The target is a valyl-tRNA synthetase from Betaproteobacteria, possibly a single domain of it.

Target sequence: MTRRAAIILGALLPSLALAHGHPGTIDPASPDAWQYRLCGEMATVAIQALHDRDRGRPMKAYPDNGGPAAAIANAIARRVFEEPQISSPKKAETFGRGYCMERLQKQD

Starting nanobody, numbered sequentially rather than by an antibody scheme: EVQLVESGGGLVQAGGSLRLSCVASGITFGNYPMAWYRQPPGNERDWVATILLFSTYYADSVKGRFTVSRDNAKNTLYLQMNSLEPEDTATYYCWDLDGKIWGQGTLVTVSS

The predicted pose of the binder on its target:
């Protein structure tokens, strides 16, 4: 079968993407789950940047090693510092996760 | 060109500990997504552990016994293996998740 523990639901249900698209159905032991988990970390990066900005602390730098994870994290932190409309933890979380998902989709 | 070199493998008795190292050359891989895999003799490679920016996660068979970590100053990924069991016998590989680059492997043999 597939490496994902895919449960085939022959359901008529629409693009709710039942077990197949739901975040909680990704096999947590699968190496393919790492991109999804990384974008959860990027929400945390954004929230940390929001707190630092609002408290007058310097932006945290993630050592740039030419890799996409550090580049994404640094870009998120910079955007939060530059954009006052990112003004709550929920807005920061939504921005950080969304930016990460978009950037990872463009890779390949 | 990026290369990954594992070391630290060897023969150890059950219940013992080893620390594996993976050194990268050609890049600094501090906050790079990295993983450890292992290939038992005659079997396919199995996922062991992953380290991302902040978090780590593990295969169920190694949780509580193995710890992945890294030292950015030394450009090195580690796997601390405690309470080793004979089924942990395998060649261990580090894997650059983003760059899709394997190391050459280091053999761990756990005797009963």
């Amino acid at each position: 079968m597939t490496r994902r523990a895919a449960i085939i639901l022959g359901a008529l249900l629409p693009s709710l993407a039942l077990a197949h698209g739901h975040p909680g159905t990704i096999d947590p032991a699968s190496p393919d789950a790492w991109q999804y988990r990384l974008c959860g970390e990027m929400a945390t990066v954004a929230i940390q940047a929001l707190h630092d900005r609002d408290r007058g602390r310097p932006m945290k730098a993630y050592p740039d090693n030419g890799g996409p994870a550090a580049a994404i994290a640094n870009a998120i932190a910079r955007r939060v510092f530059e954009e006052p409309q990112i003004s709550s933890p929920k807005k920061a979380e939504t921005f950080g996760r969304g930016y990460c998902m978009e950037r990872l989709q463009k890779q390949d | 060109e990026v290369q990954l070199v594992e070391s630290g493998g060897g023969l150890v008795q059950a219940g013992g500990s080893l620390r594996l190292s993976c050194v990268a050359s050609g890049i600094t891989f501090g906050n790079y997504p990295m993983a450890w895999y292992r290939q038992p003799p005659g079997n396919e490679r199995d996922w062991v552990a992953t380290i991302l920016l902040f978090s780590t996660y593990y295969a169920d068979s190694v949780k509580g016994r193995f710890t992945v970590s890294r030292d950015n100053a030394k450009n090195t990924l580690y796997l601390q293996m405690n309470s080793l069991e004979p089924e942990d016998t395998a060649t261990y590989y580090c894997w650059d998740l983003d760059g899709k680059i394997w190391g050459q492997g280091t053999l761990v043999t756990v005797s009963s």

All structures and outcomes here come from computation, and none has been measured experimentally.

The first trial, S55G in CDR2, underperforms the starting design in silico. The binder's S55 hydrogen-bonds to the target's helical E41 through both backbone and side chain, whereas the glycine variant has no reliably predicted pose. Glycine removes the hydroxyl and frees the backbone, which may unsettle the loop. The starting design remains the reference, the best design so far and the one each trial builds on.

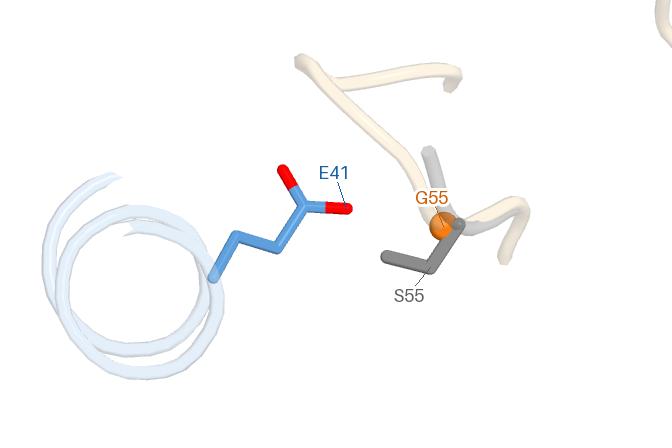
S55G beside target E41, with the variant laid onto the earlier design's pose, the old side chain in gray, the new in orange and target residues in blue. The close-ups each come from a single predicted structure, whose polar contacts are dashed; some don't hold up in repeat predictions, and the text doesn't count them.

G30S+L97V also underperforms in silico. In CDR1, position 30 goes from grazing the target's N65 to grazing its P63. In CDR3, the shorter valine still rests against target W34, as leucine does. The binder shifts, and its framework W47 picks up target P28. These contacts do not explain the decline or show which mutation causes it, and neither is kept.

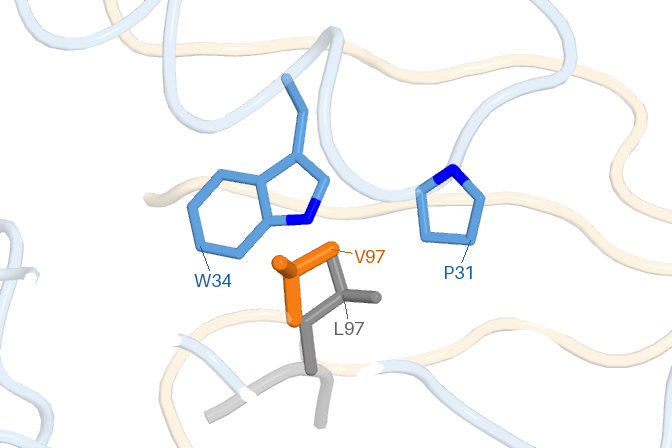
L97V with target P31 and W34.

With T28S, the design is level with the reference in silico. This CDR1 threonine lies against N65 in a target loop, and serine, lacking the methyl group, only brushes it. That bit of packing appears to matter little. T28 stays.

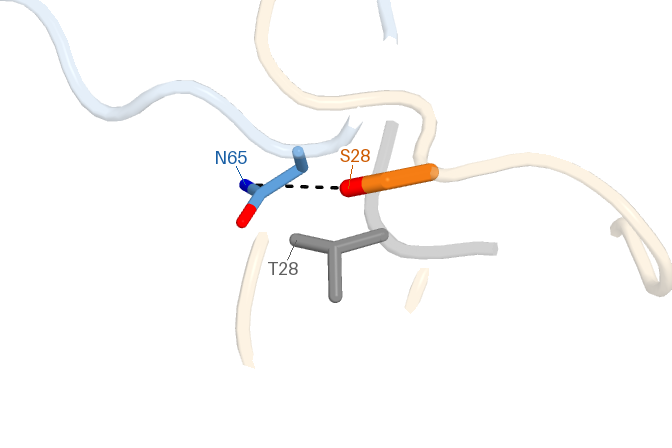
T28S next to target N65.

L53H underperforms by a wide margin in silico. The CDR2 leucine nestles against the target's M42 and Y62 while its backbone hydrogen-bonds to target E41. With histidine, the binder cannot be placed with confidence. A polar, rigid ring is probably a poor substitute for an aliphatic side chain on this hydrophobic patch, and L53 is retained.

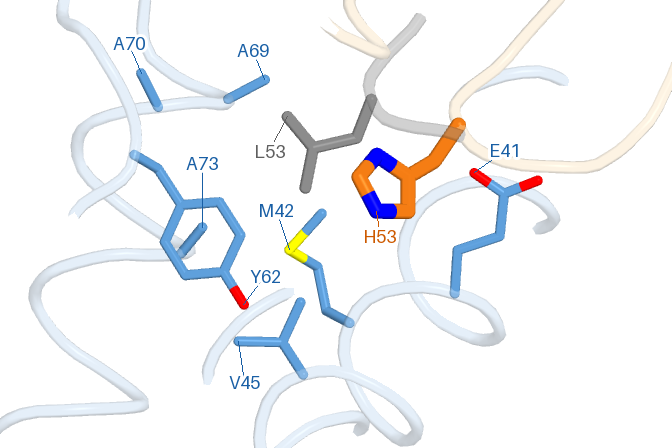
L53H among target E41, M42, V45, Y62, A69, A70 and A73.

The next trial, T50N, outperforms the reference in silico. Threonine at this CDR2 position makes no consistent contact, and asparagine reaches just far enough to brush the target's P31 and W34. More happens nearby: binder P33 gains packing on target L38, and binder Y57 settles against target A29 and hydrogen-bonds to the backbone of target S30. The benefit may come largely from how the neighbors are seated. The N50 design becomes the reference.

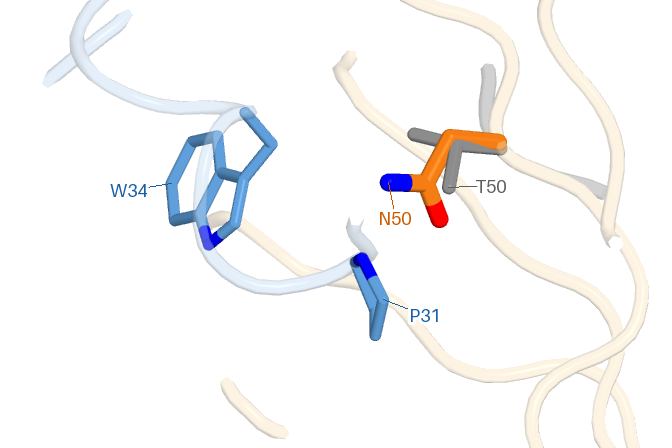
T50N with target P31 and W34.

G30I+Y32R, both in CDR1, outperforms that new reference in silico. Where glycine hardly reaches the target's P63, isoleucine packs against it, and the backbone at position 30 hydrogen-bonds to target N65. Y32 lies on N65 and bonds to the target backbone from P63 to N65, while arginine keeps only the bond to N65. Binder N31 gains packing on target Y62, and binder D98 loses its contacts with target G67 and A69. A hydrophobic side chain against the proline ring is a plausible source of the gain, though neither mutation is tested alone. Both are carried forward.

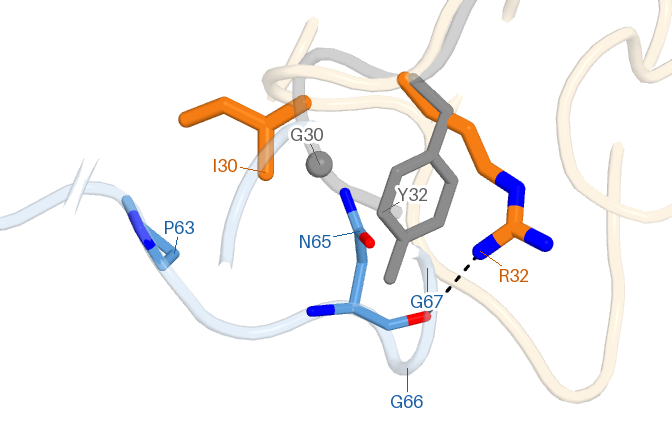
Y32R and G30I with target P63, N65, G66 and G67, the old binder laid onto the new pose.

In silico, N50I+K100S underperforms. In the reference, binder N50 hydrogen-bonds to the backbone of target P31. The isoleucine side chain cannot do this and merely skims target A29. Binder Y57 also loses its bonds to the target backbone at S30 and W34, and binder L53 comes off target M42. Position 100, in CDR3, has no lasting contact as lysine or serine, so the lost amide is the likelier cause, though it is not isolated. The pair is dropped.

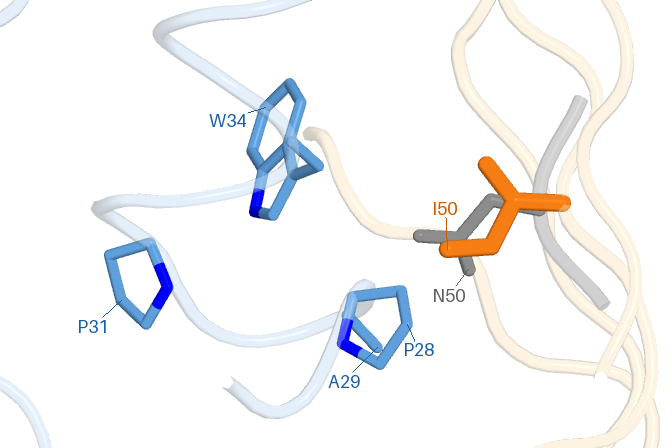
N50I near target P28, A29, P31 and W34.

S55L makes no clear difference in silico. Leucine trades the serine's hydrogen bonds to target E41 for packing on the same residue, and the pose moves. Binder W47 leaves target P31 for P28 and R37, and binder N50 bonds to that arginine, while binder L52 and Y57 lose target W34 and A29, respectively. The serine's bonds are evidently replaceable, which suggests that glycine's drawback is flexibility or the absence of any side chain. The reference keeps S55.

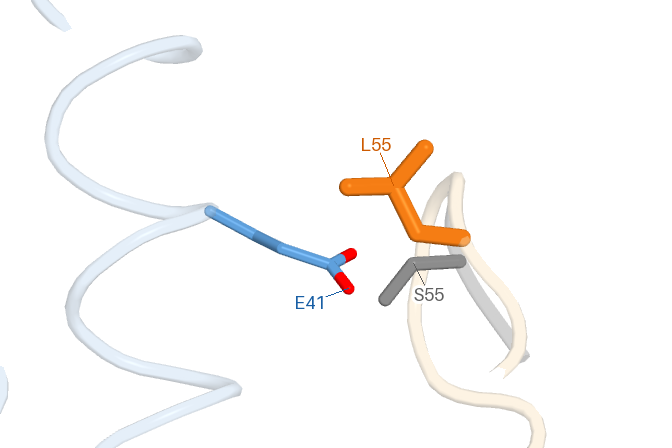
S55L beside target E41.

The combination S55F+D98N underperforms the reference in silico. Phenylalanine lies against target E41 as leucine does, with a similar reshuffling of contacts around it. In CDR3, asparagine keeps the aspartate's packing on target P68. The bulkier ring or the lost negative charge could be responsible, but the contacts do not settle which. Neither mutation is adopted.

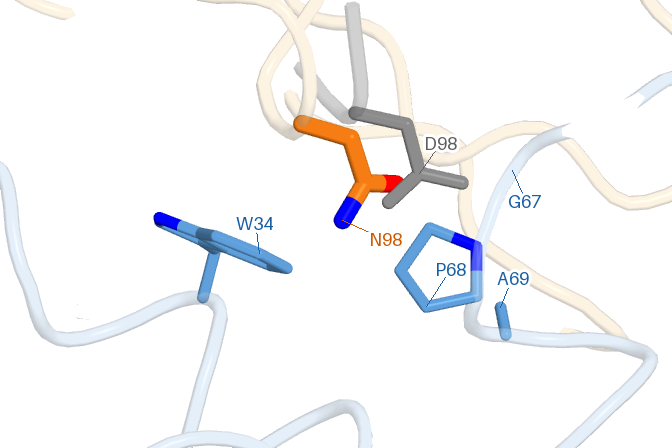
D98N with target W34, G67, P68 and A69.

For N31F+Y57Q, the result in silico is roughly a tie. In CDR1, N31 packs on target Y62, and phenylalanine extends this to target P63 and adds a backbone hydrogen bond to target N65, although binder I30 loses its own hold on P63. In CDR2, Y57 covers the target's A29, S30 and R37 and bonds to its backbone at S30, P31 and W34. Glutamine retains only the packing on R37. Gains and losses may cancel, or both may be small. The reference is unchanged.

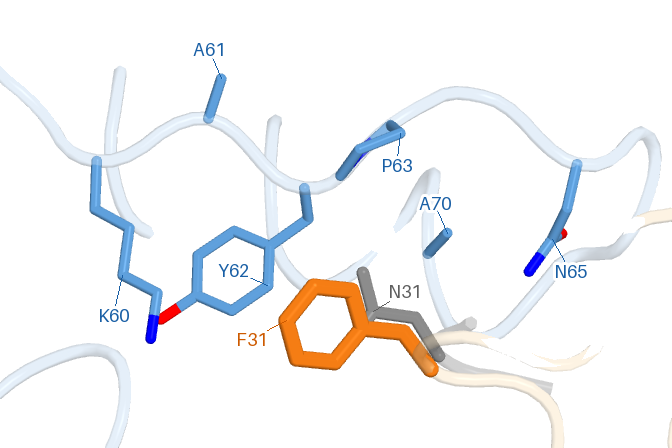
N31F among target K60, A61, Y62, P63, N65 and A70.

L52F, a single mutation in CDR2, heavily underperforms in silico. Phenylalanine touches the same residues as leucine, W34, R37 and E41 along one face of a target helix. Elsewhere, binder P33 loses target W34, binder N31 loses target Y62, and binder W47 slides from target P31 to P28. The larger, flat ring probably fits poorly here and pushes its neighbors off the surface. L52 stays.

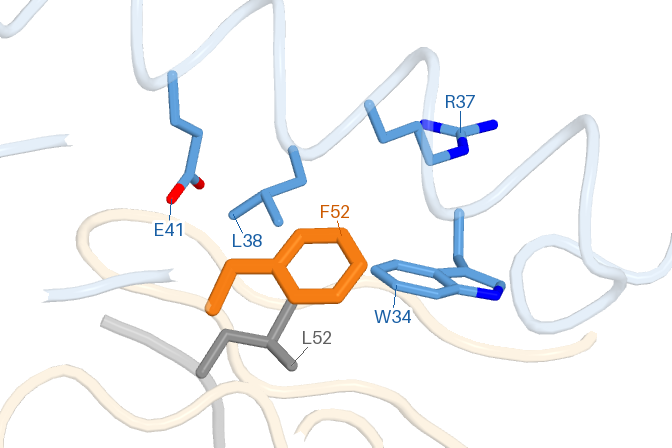
L52F against target W34, R37, L38 and E41.

Y57T+L97V likewise underperforms the reference by a large margin in silico. Threonine keeps the packing on target R37 but none of the tyrosine's other contacts. V97 still meets target W34, yet binder P33 and L52 both lose that tryptophan. Since glutamine gives up the same contacts at position 57 without a clear penalty in its pairing, their loss alone is an unlikely explanation. Thinner coverage of W34 may contribute. L97V also appears in an earlier losing pair but is never tested alone. Both mutations are discarded.

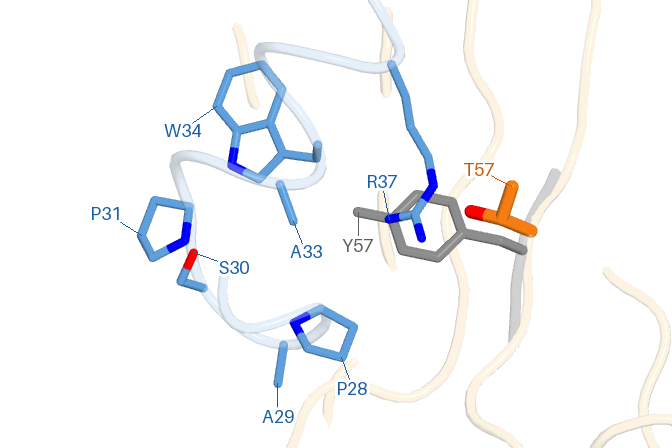
Y57T with target P28, A29, S30, P31, A33, W34 and R37.

T28Y+Y57Q neither outperforms nor underperforms to any clear degree in silico. Tyrosine at position 28 only grazes target N65, as threonine does in the current reference. Q57 again holds target R37 alone, and binder L52 and F54 lose contact with target W34 and T44, respectively. With nothing evident gained at 28, the tie suggests that the tyrosine's hydrogen bonds at 57 are dispensable. Neither mutation is taken up.

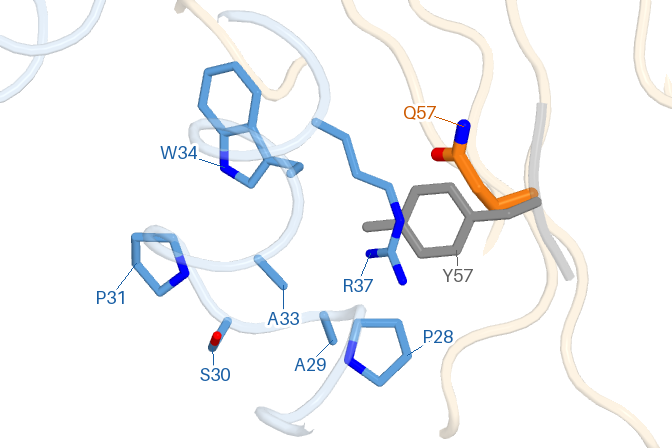
Y57Q with target P28, A29, S30, P31, A33, W34 and R37.

On its own, K100Y underperforms in silico. The CDR3 lysine has no stable contact, and tyrosine makes only glancing ones with the target's W34, Q35 and D108. Binder D98 gains contacts with target G67 and A69, but binder W47, L52 and Y57 lose target P31, W34 and A29, respectively. The ring may disturb the fit without finding a real site of its own. Serine here is also part of a losing variant, so the lysine's charge could matter too. K100 is kept.

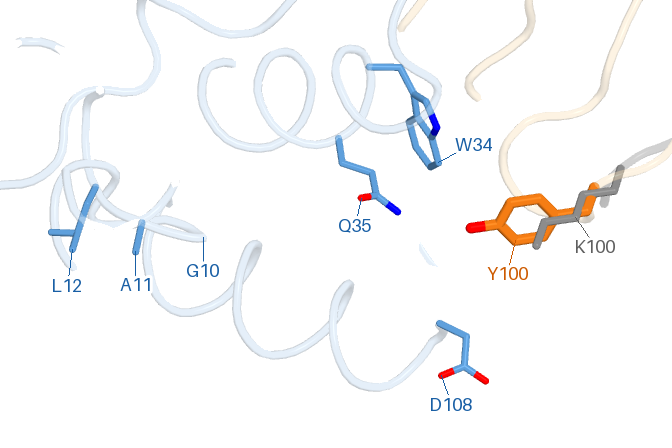
K100Y near target G10, A11, L12, W34, Q35 and D108.

F54L+G99R outperforms the reference in silico. In CDR2, leucine preserves the backbone hydrogen bond to target E41 and the packing on target E41 and T44, giving up only target V45. Position 99, in CDR3, makes no persistent contact as glycine or arginine. CDR1 rearranges: binder T28 and N31 gain hydrogen bonds to target N65 and P63, respectively, while N31 leaves target Y62 and binder R32 loses its bond to N65. The smaller leucine may let the binder seat better, or arginine may act through charge or loop shape, and the trial cannot separate these. Both mutations enter the reference.

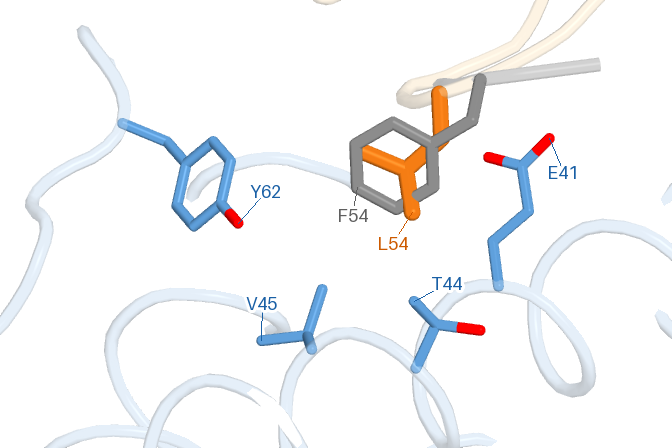
F54L with target E41, T44, V45 and Y62.

Reverting position 50 with N50T underperforms in silico. In this reference the asparagine hydrogen-bonds to target R37, whereas threonine only just reaches target A29. Binder W47 loses its packing on R37, binder Y57 its packing on target E41, and binder I30 its backbone bond to target N65. Asparagine thus comes out ahead of threonine in two backgrounds, probably because its longer, polar side chain can reach a partner and steady nearby contacts. N50 is retained.

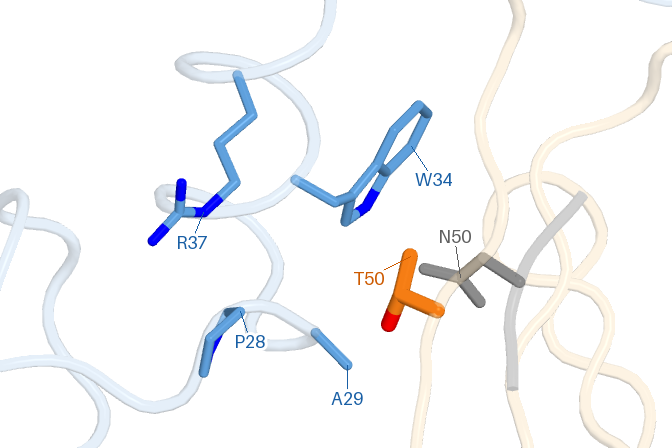
N50T near target P28, A29, W34 and R37.

The best design overall carries G30I+Y32R+T50N+F54L+G99R. It far outperforms the starting nanobody in silico, and its interface is predicted with confidence.

Final sequence: EVQLVESGGGLVQAGGSLRLSCVASGITFINRPMAWYRQPPGNERDWVANILLLSTYYADSVKGRFTVSRDNAKNTLYLQMNSLEPEDTATYYCWDLDRKIWGQGTLVTVSS

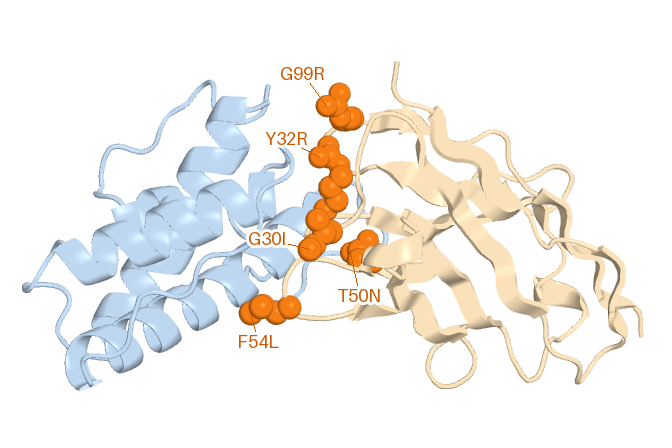
The whole final complex, with the target in pale blue, the binder in pale orange and the side chains that differ from the start as orange spheres.

Against this target, the predictions favor a CDR2 that lies along the helix running from W34 to T44, with the backbone of binder positions 53 to 55 hydrogen-bonded to target E41. Leucine is preferred at binder 52, against target W34, R37, L38 and E41, and at binder 53, against target M42 and Y62. Leucine also suits 54, though it is only tested together with R99. Position 50 favors asparagine, whose amide can bond to target R37. Binder P33 and L97 cover target W34, and framework W47 rests on target P28, A29 and R37.

On the target loop from P63 to N65, the favored CDR1 offers hydrophobic I30 to the proline, paired with R32, and makes hydrogen bonds involving backbone atoms. There is some latitude elsewhere in the binder: 28 accepts serine, 55 accepts leucine, and 57 accepts glutamine in both pairings tried.

The predictions most strongly disfavor phenylalanine at 52, histidine at 53 and the Y57T+L97V pair. They also argue against glycine at 55, threonine at 50 and tyrosine at 100, and, less certainly because they come with other mutations, against isoleucine at 50, phenylalanine at 55 and valine at 97.